The target is a DUF4258 domain-containing protein from the candidate division MSBL1 archaeon SCGC-AAA382C18.

Target sequence, possibly one domain of the protein (residues cited without a prefix): MKIVFSDHSLERLKQRNISRRKIREILKNPDETRNGKYGRKIAHRYENDKLIRIIYIKKGENRYVIITAYKTDPDRYGDKKWK

Starting antibody Fv (heavy chain H: and light chain L:, each numbered sequentially): VH: QVQLQESGAELVRPGASVKLSCKASGYTLTSSDMNWVKQRPGQGLEWIGNIFPGDGVINYNQKFKDKATLTVDKSSNTAYIQLSSPTSEDSAVYYCTRRYPRYDYWGQGTTLTVSA VL: DIQLTQSPALMSASPGEKVTMTCSASSSLRTVYWYQQKPRSSPKPWIYLASNLASGVPARFSGSGSGTSYSLTISSMEAEDAATYYCQQLVNSPLTFGGGTKLELK

Here is the predicted structure of the unmutated complex.
Amino acid sequence: MKIVFSDHSLERLKQRNISRRKIREILKNPDETRNGKYGRKIAHRYENDKLIRIIYIKKGENRYVIITAYKTDPDRYGDKKWK
Amino acid sequence: QVQLQESGAELVRPGASVKLSCKASGYTLTSSDMNWVKQRPGQGLEWIGNIFPGDGVINYNQKFKDKATLTVDKSSNTAYIQLSSPTSEDSAVYYCTRRYPRYDYWGQGTTLTVSA
Amino acid sequence: DIQLTQSPALMSASPGEKVTMTCSASSSLRTVYWYQQKPRSSPKPWIYLASNLASGVPARFSGSGSGTSYSLTISSMEAEDAATYYCQQLVNSPLTFGGGTKLELK
């Protein structure tokens, strides 16, 4: 498995305390995946009452380009409109 | 409260295109995906596809790619499924369901009957 | 496509009996989701992430499994548990359901 990080993603991962090892583990065996815009995919992992989201592009069988990743509340997944 | 209100039962003739609706309340449709599920009488659940209204991405089960068209109207907070050229095989209950990571919300289902 | 095979398709249990049904995946998954459906009703979320009970689900239900093998267990059958149970995977499109296990009261 070859994982490439954009410059933007490396900075965000450091700030969010998400290790490259964690990213590899999740991409290998996610809880859920979804398709996103521009050929992007989204991997989900539920851990410690948080949702870890990884937005990436899959380039072939074993090649992943990480766009960004972050942790969020699984009950507030991606949206703040539930006040 | 999150609620999904589906349109009423439909009786159509074969070939007469039909459009079923799912009106969301308690959240803005663009905040998550909307999924559609088919269930024929006495049979199991089939995932038709989903639409992500926020970015316009649609994913179809290949089985339904030429049968179903998923759309949304953001101004009315309503999702739609249109079925082309209906046959008796399309007679089923159609559910809309919103996938929240740990909480699913389901509409009550719309019964479609395609009469011979 | 990931196929989910539920077994048995139909089963009966008397009040008080332990019930176990299975969901087998054609590819390794980290988790599955379970739904309960009664006649003329929408499916209800029942177990999420393989082992967590949805809100309002009685404690007699449990879920377990990983990889290609998952199960739903009722420790002591009650009449209201008679229903059809479906598993679903959310890892790969299409987001397939199992064929269902219909549980009847004996």

All structures and binding effects described here are computed, and none has been measured.

The variant H:F52Y is predicted to bind about as well as the starting antibody, which remains the parent sequence. Neither phenylalanine nor tyrosine makes a lasting target contact from this CDR-H2 position, so the added hydroxyl appears to have no partner.

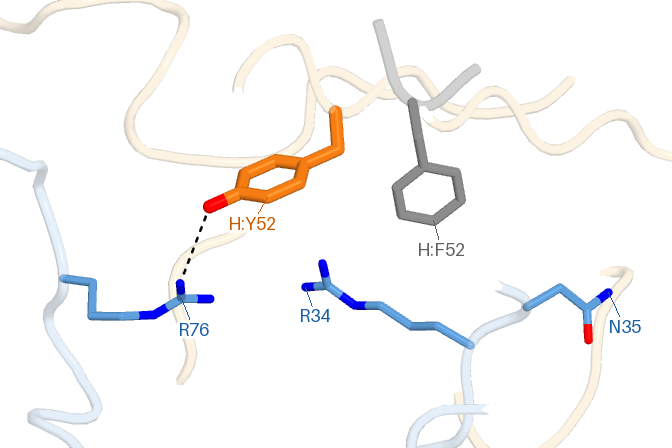
H:F52Y near target R34, N35 and R76, with the old side chain gray, the new one orange and target residues blue. Here and below, any dashes link polar atoms that lie close in one sampled model; a bond that most other predictions lack is treated as absent in the text.

With H:N59L+H:P101N+L:L49F, the modelled interaction is essentially unchanged in strength. Leucine at H:59 in CDR-H2 cannot keep the hydrogen bond to target N35, although H:N50 forms one as the pose shifts. In CDR-H3, H:N101 exchanges proline's packing against Y46 for a hydrogen bond to the P74 backbone. In CDR-L2, L:F49 retains Y46 but loses D31. Gains and losses may cancel, and the replacements are not kept.

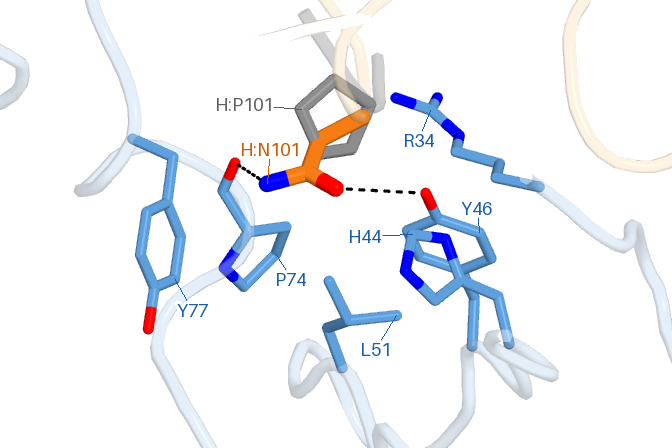
H:P101N with target Y46, P74 and their neighbours.

H:V57Q gives a better predicted binder and becomes the parent sequence. Valine in this CDR-H2 position lies against target G36 and K37, whereas the longer, polar glutamine rests on N35. The antibody also moves: H:F52 meets N35 and H:Y100 meets Y77 and G78, while the H:D33 salt bridge to R34 and the L:L90 contact with E32 disappear. The benefit may come from this rearrangement as much as from glutamine itself.

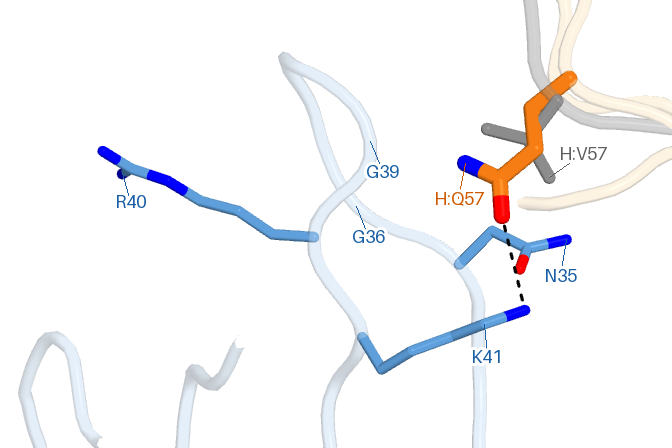
H:V57Q near target N35, G36 and G39, with the old binder laid onto the new pose.

H:D55N+L:R30K+L:Y33S is predicted to bind far worse and is dropped. In the parent sequence, H:D55 in CDR-H2 hydrogen-bonds to the backbone of target Y38. In CDR-L1, L:R30 forms a salt bridge with D31 and lies against N29 and R45, while L:Y33 grazes D31, E32 and Y46. The variant cannot be placed reliably on the target. Lysine preserves arginine's charge but lacks its broad, flat end, which could matter here, though any of the three replacements may be responsible.

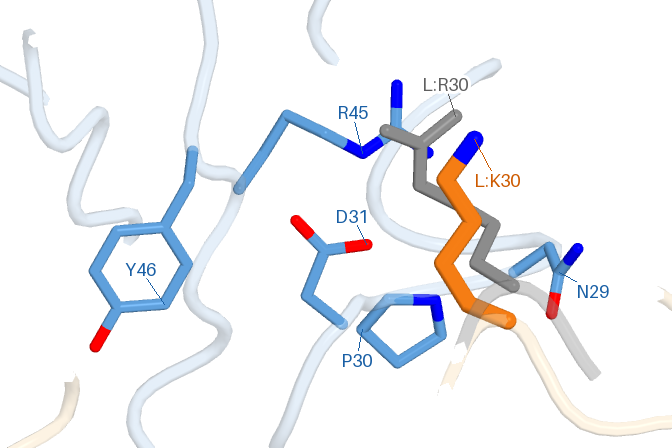
L:R30K with target N29, D31 and R45.

H:D33K makes the modelled interaction much weaker. The CDR-H1 aspartate hydrogen-bonds to target N35, including its backbone. Lysine is longer, cannot accept hydrogen bonds and would bring positive charge near R34. These are plausible causes, but the variant yields no dependable pose in which to check them.

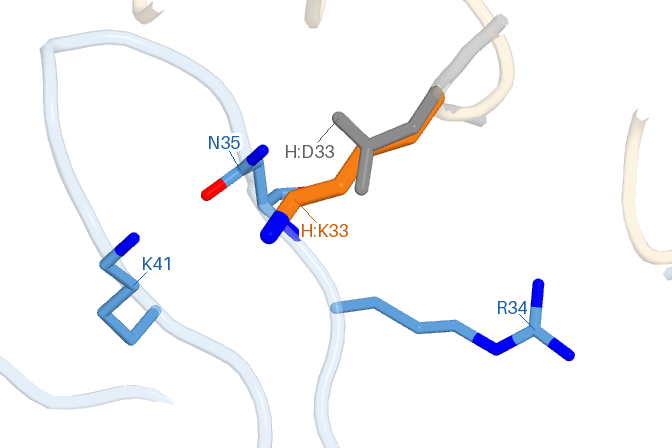
H:D33K near target R34, N35 and K41, with the variant laid onto the earlier design's pose.

L:L49F alone is a far poorer predicted binder. Leucine fits against target D31 and Y46, whereas with phenylalanine no clear binding arrangement emerges. The same replacement was tolerated earlier, with two companions and a different parent sequence, so room for a rigid ring probably depends on the surrounding interface.

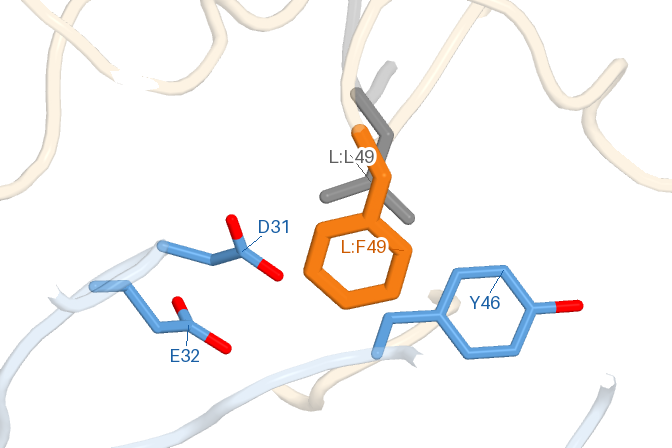
L:L49F beside target D31, E32 and Y46.

L:L49Y is also predicted to bind much worse, again without a trustworthy pose. Adding a hydroxyl does not rescue the ring. In this parent sequence, the smaller, more flexible leucine seems better suited to the surface formed by D31 and Y46, and it stays.

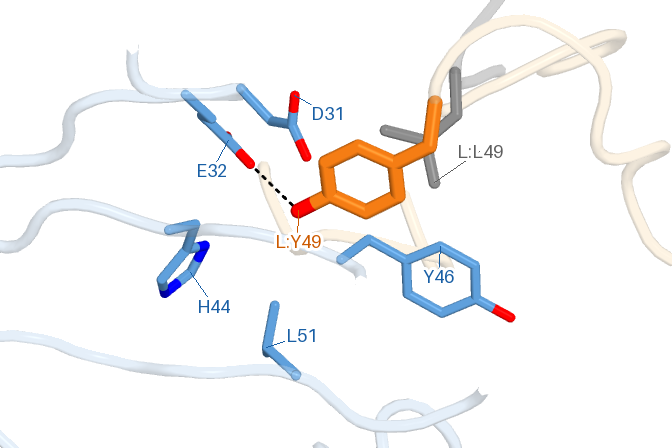
L:L49Y with target D31, E32, H44 and Y46.

With L:S55P, the modelled interaction gets weaker. The CDR-L2 serine touches W82 and K83 at the target's C terminus and hydrogen-bonds to the K83 backbone. Proline has neither a hydroxyl nor a backbone NH, which may explain why it holds no persistent contact. H:Y103 also loses its hydrogen bond and packing with D75. Serine is retained.

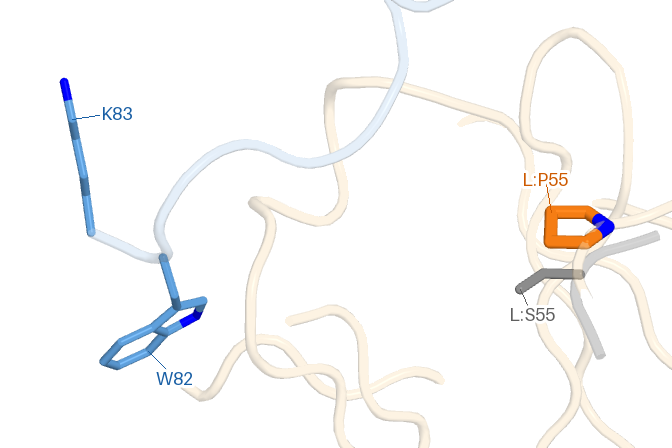
L:S55P beside target W82 and K83.

H:Y100F+H:Y105F+L:L29T is a poorer predicted binder and is set aside. Both CDR-H3 tyrosines lose their hydroxyls: the ring at H:100 leaves target Y77 and G78 for R34, and that at H:105 gives up a glancing contact with K80. Threonine at L:29 in CDR-L1 loses leucine's faint contact with N29, and H:Y103 again parts from D75. The hydroxyls may help position CDR-H3, but this variant does not isolate their effect.

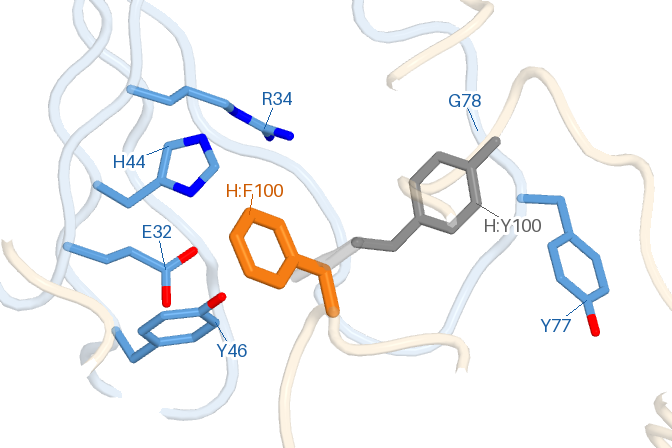
H:Y100F with target R34, Y77, G78 and their neighbours.

H:P101F+L:L90F+L:N92D is predicted to bind better, and all three replacements enter the parent sequence. Where proline touches only target Y46, H:F101 spans Y46 and P74, both ring-bearing residues that suit an aromatic partner. In CDR-L3, L:F90 keeps the main-chain hydrogen bond with T33 and adds packing against E32, while L:92 has no stable contact before or after. H:Y100 also gains contacts with H44 and L51 and a hydrogen bond to the P74 backbone. Fuller packing is a likely explanation, although the credit belongs to the set.

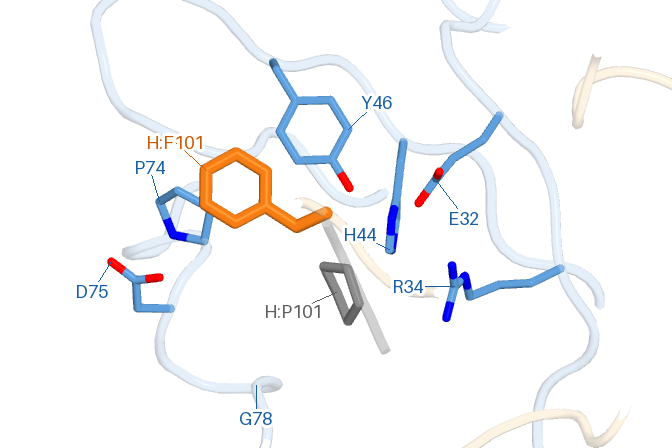
H:P101F with target H44, Y46, P74 and their neighbours.

L:T31K+L:V91F+L:D92L greatly weakens the modelled interaction and is not kept. In the parent sequence, L:T31 in CDR-L1 rests on target D31, and L:V91 in CDR-L3 touches P30 and hydrogen-bonds through its backbone to T33. L:D92 has no regular partner. Larger side chains at L:31 and L:91 might crowd this close approach, but the variant's placement is too uncertain to show it.

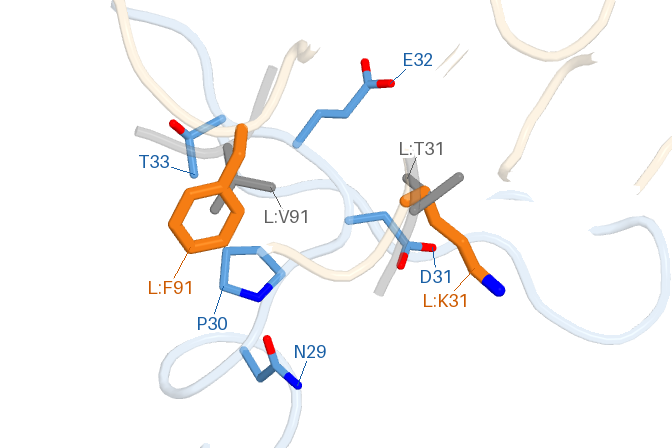
L:V91F and L:T31K along target N29 to T33.

H:F52Y, in the current parent sequence, leaves predicted binding about the same. Phenylalanine now lies against target N35, G36 and K37, and tyrosine keeps the contacts with N35 and G36. Even within the interface, the hydroxyl brings no evident advantage, so phenylalanine stays.

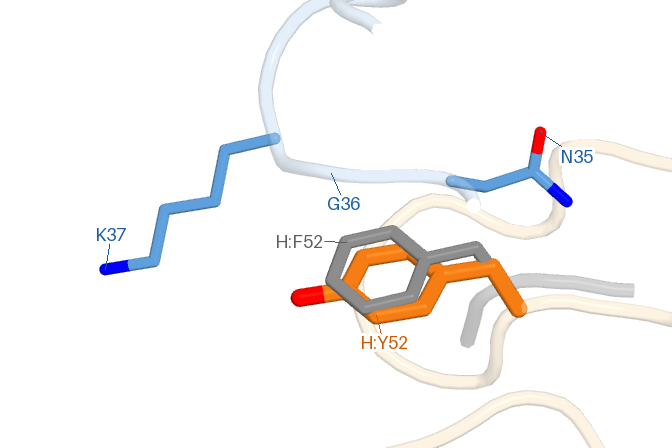
H:F52Y beside target N35, G36 and K37.

H:Q57V makes the modelled interaction stronger, returning the original valine to the parent sequence. Glutamine touches target N35 and G39 and hydrogen-bonds to the G36 backbone; valine gives up that bond and lies along N35, G36 and K37. H:F52 moves from N35 to R34, H:D55 gains a salt bridge with R34, and H:D33 loses contacts with N35. Since glutamine was favored earlier, the preference here apparently depends on how the other loops seat the antibody.

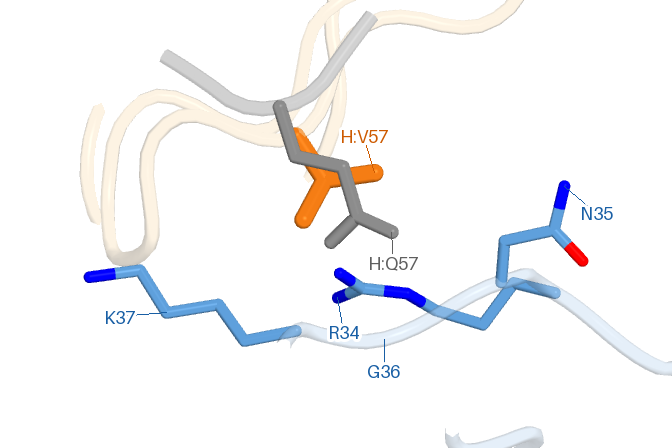
H:Q57V along target R34 to K37, with the old binder laid onto the new pose.

H:R99W is a much poorer predicted binder. The CDR-H3 arginine forms a salt bridge with target E32, whereas tryptophan, bulky and uncharged, only brushes R34. The H:D55 salt bridge and the H:V57 contacts with G36 and K37 also vanish. This suggests that arginine both complements the acid and helps hold the wider interface in place.

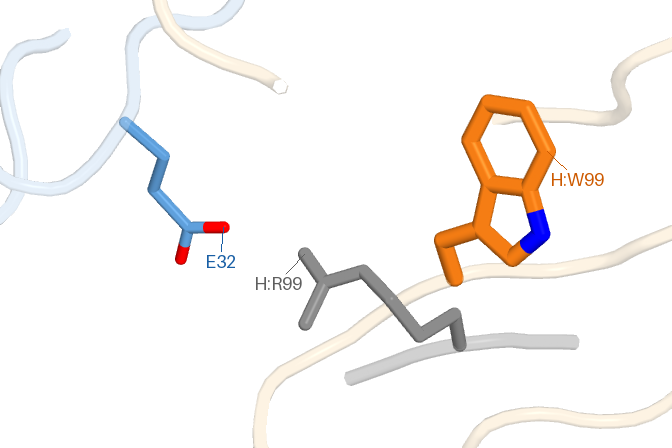
H:R99W beside target E32.

H:F52Y+H:R99W+L:T31S is likewise predicted to bind far worse. Tyrosine keeps the packing against target R34, but tryptophan again forfeits the E32 salt bridge, and serine, lacking threonine's methyl group, scarcely reaches D31. R34 pairs with H:D33 in place of H:D55. Given its effect alone, H:R99W could account for the decline, and the parent sequence stands.

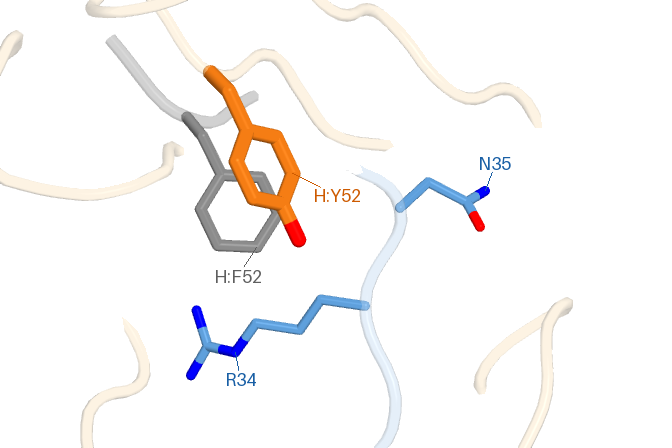
H:F52Y with target R34 and N35.

With L:P94R, the modelled interaction gets much weaker. Neither residue at this CDR-L3 position consistently touches the target, so direct contacts do not explain the result. Elsewhere, H:Y100 gains contacts with D75 and L:F90 with R34, but H:V2 leaves D79, and hydrogen bonds from H:N59 to N35 and from H:R98 to the Y77 backbone are lost. Proline, which is retained, may matter by restraining the loop.

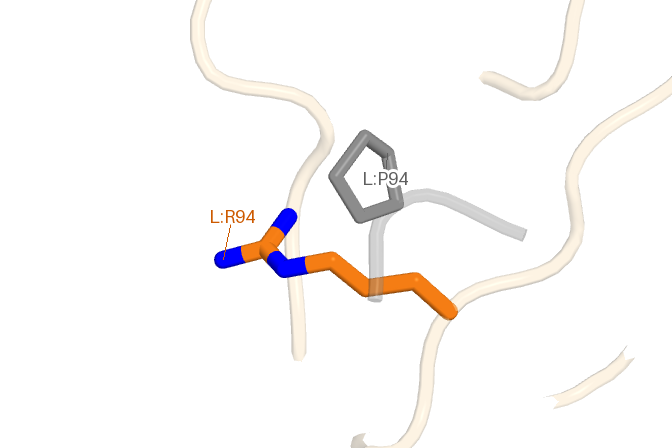
L:P94R, with the old binder laid onto the new pose and no target residue close enough to draw.

H:F52Y+L:T31S+L:V91I gives a far poorer predicted binder. H:Y52 still lies against target R34, and L:S31 again only skims D31. L:I91 preserves the backbone hydrogen bond to T33 and adds a contact with D31. Because H:F52Y was neutral in earlier parent sequences, suspicion falls on the light-chain replacements, though these modest contact changes neither separate them nor fully explain so large a loss.

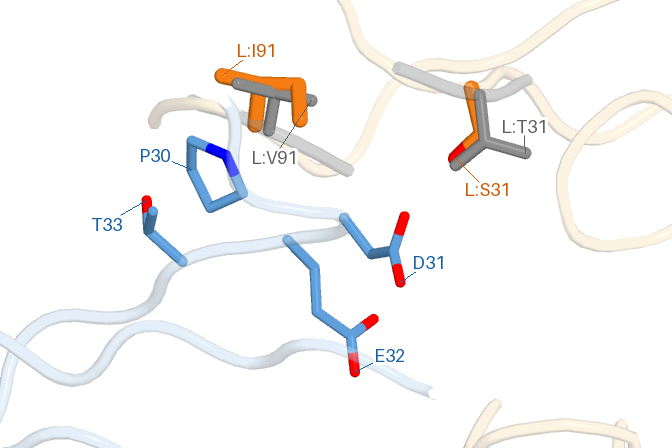
L:V91I and L:T31S along target P30 to T33.

The best design overall is the parent sequence reached with H:Q57V. It differs from the start by H:P101F+L:L90F+L:N92D and is predicted to bind far better, with moderate confidence in its modelled interface.

Final sequence: VH: QVQLQESGAELVRPGASVKLSCKASGYTLTSSDMNWVKQRPGQGLEWIGNIFPGDGVINYNQKFKDKATLTVDKSSNTAYIQLSSPTSEDSAVYYCTRRYFRYDYWGQGTTLTVSA VL: DIQLTQSPALMSASPGEKVTMTCSASSSLRTVYWYQQKPRSSPKPWIYLASNLASGVPARFSGSGSGTSYSLTISSMEAEDAATYYCQQFVDSPLTFGGGTKLELK

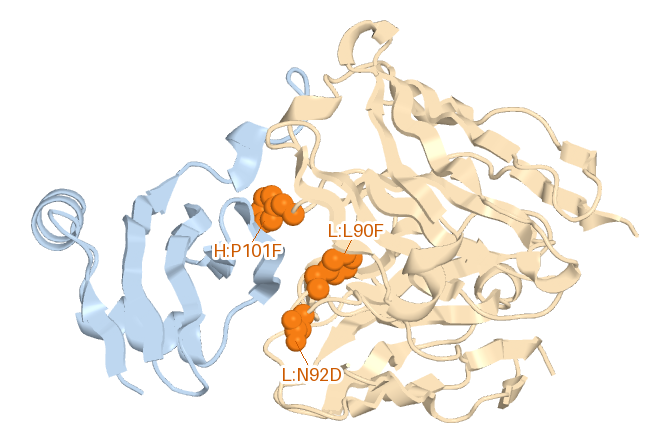
The whole final complex, with the target pale blue, the binder pale orange and side chains that differ from the start as orange spheres.

The predictions favor a binder that meets this target's exposed charges with opposite ones: arginines at H:99, H:102 and L:30 for E32, D75 and D31, and aspartate at H:55 for R34. Of these, H:R99 has the most direct support. They also favor an aromatic CDR-H3, with H:Y100 and H:F101 covering the patch around Y46, L51, P74 and Y77, and H:Y103 and H:Y105 hydrogen-bonding to D75 and D79. Along the target's strand from D31 to K37, L:F90 packs against E32 and joins L:V91 in backbone bonding to T33, while H:N59 offers an amide to N35. Compact side chains suit L:T31 and H:V57, the latter once the CDR-H3 and CDR-L3 replacements are present, and H:52 tolerates either phenylalanine or tyrosine where tested alone.

The predictions disfavor lysine at H:33, tryptophan at H:99, proline at L:55, arginine at L:94 and an aromatic ring introduced alone at L:49, where leucine meets Y46. Combinations that resize both L:T31 and L:V91 also fare badly, so even conservative replacements beside this strand call for caution.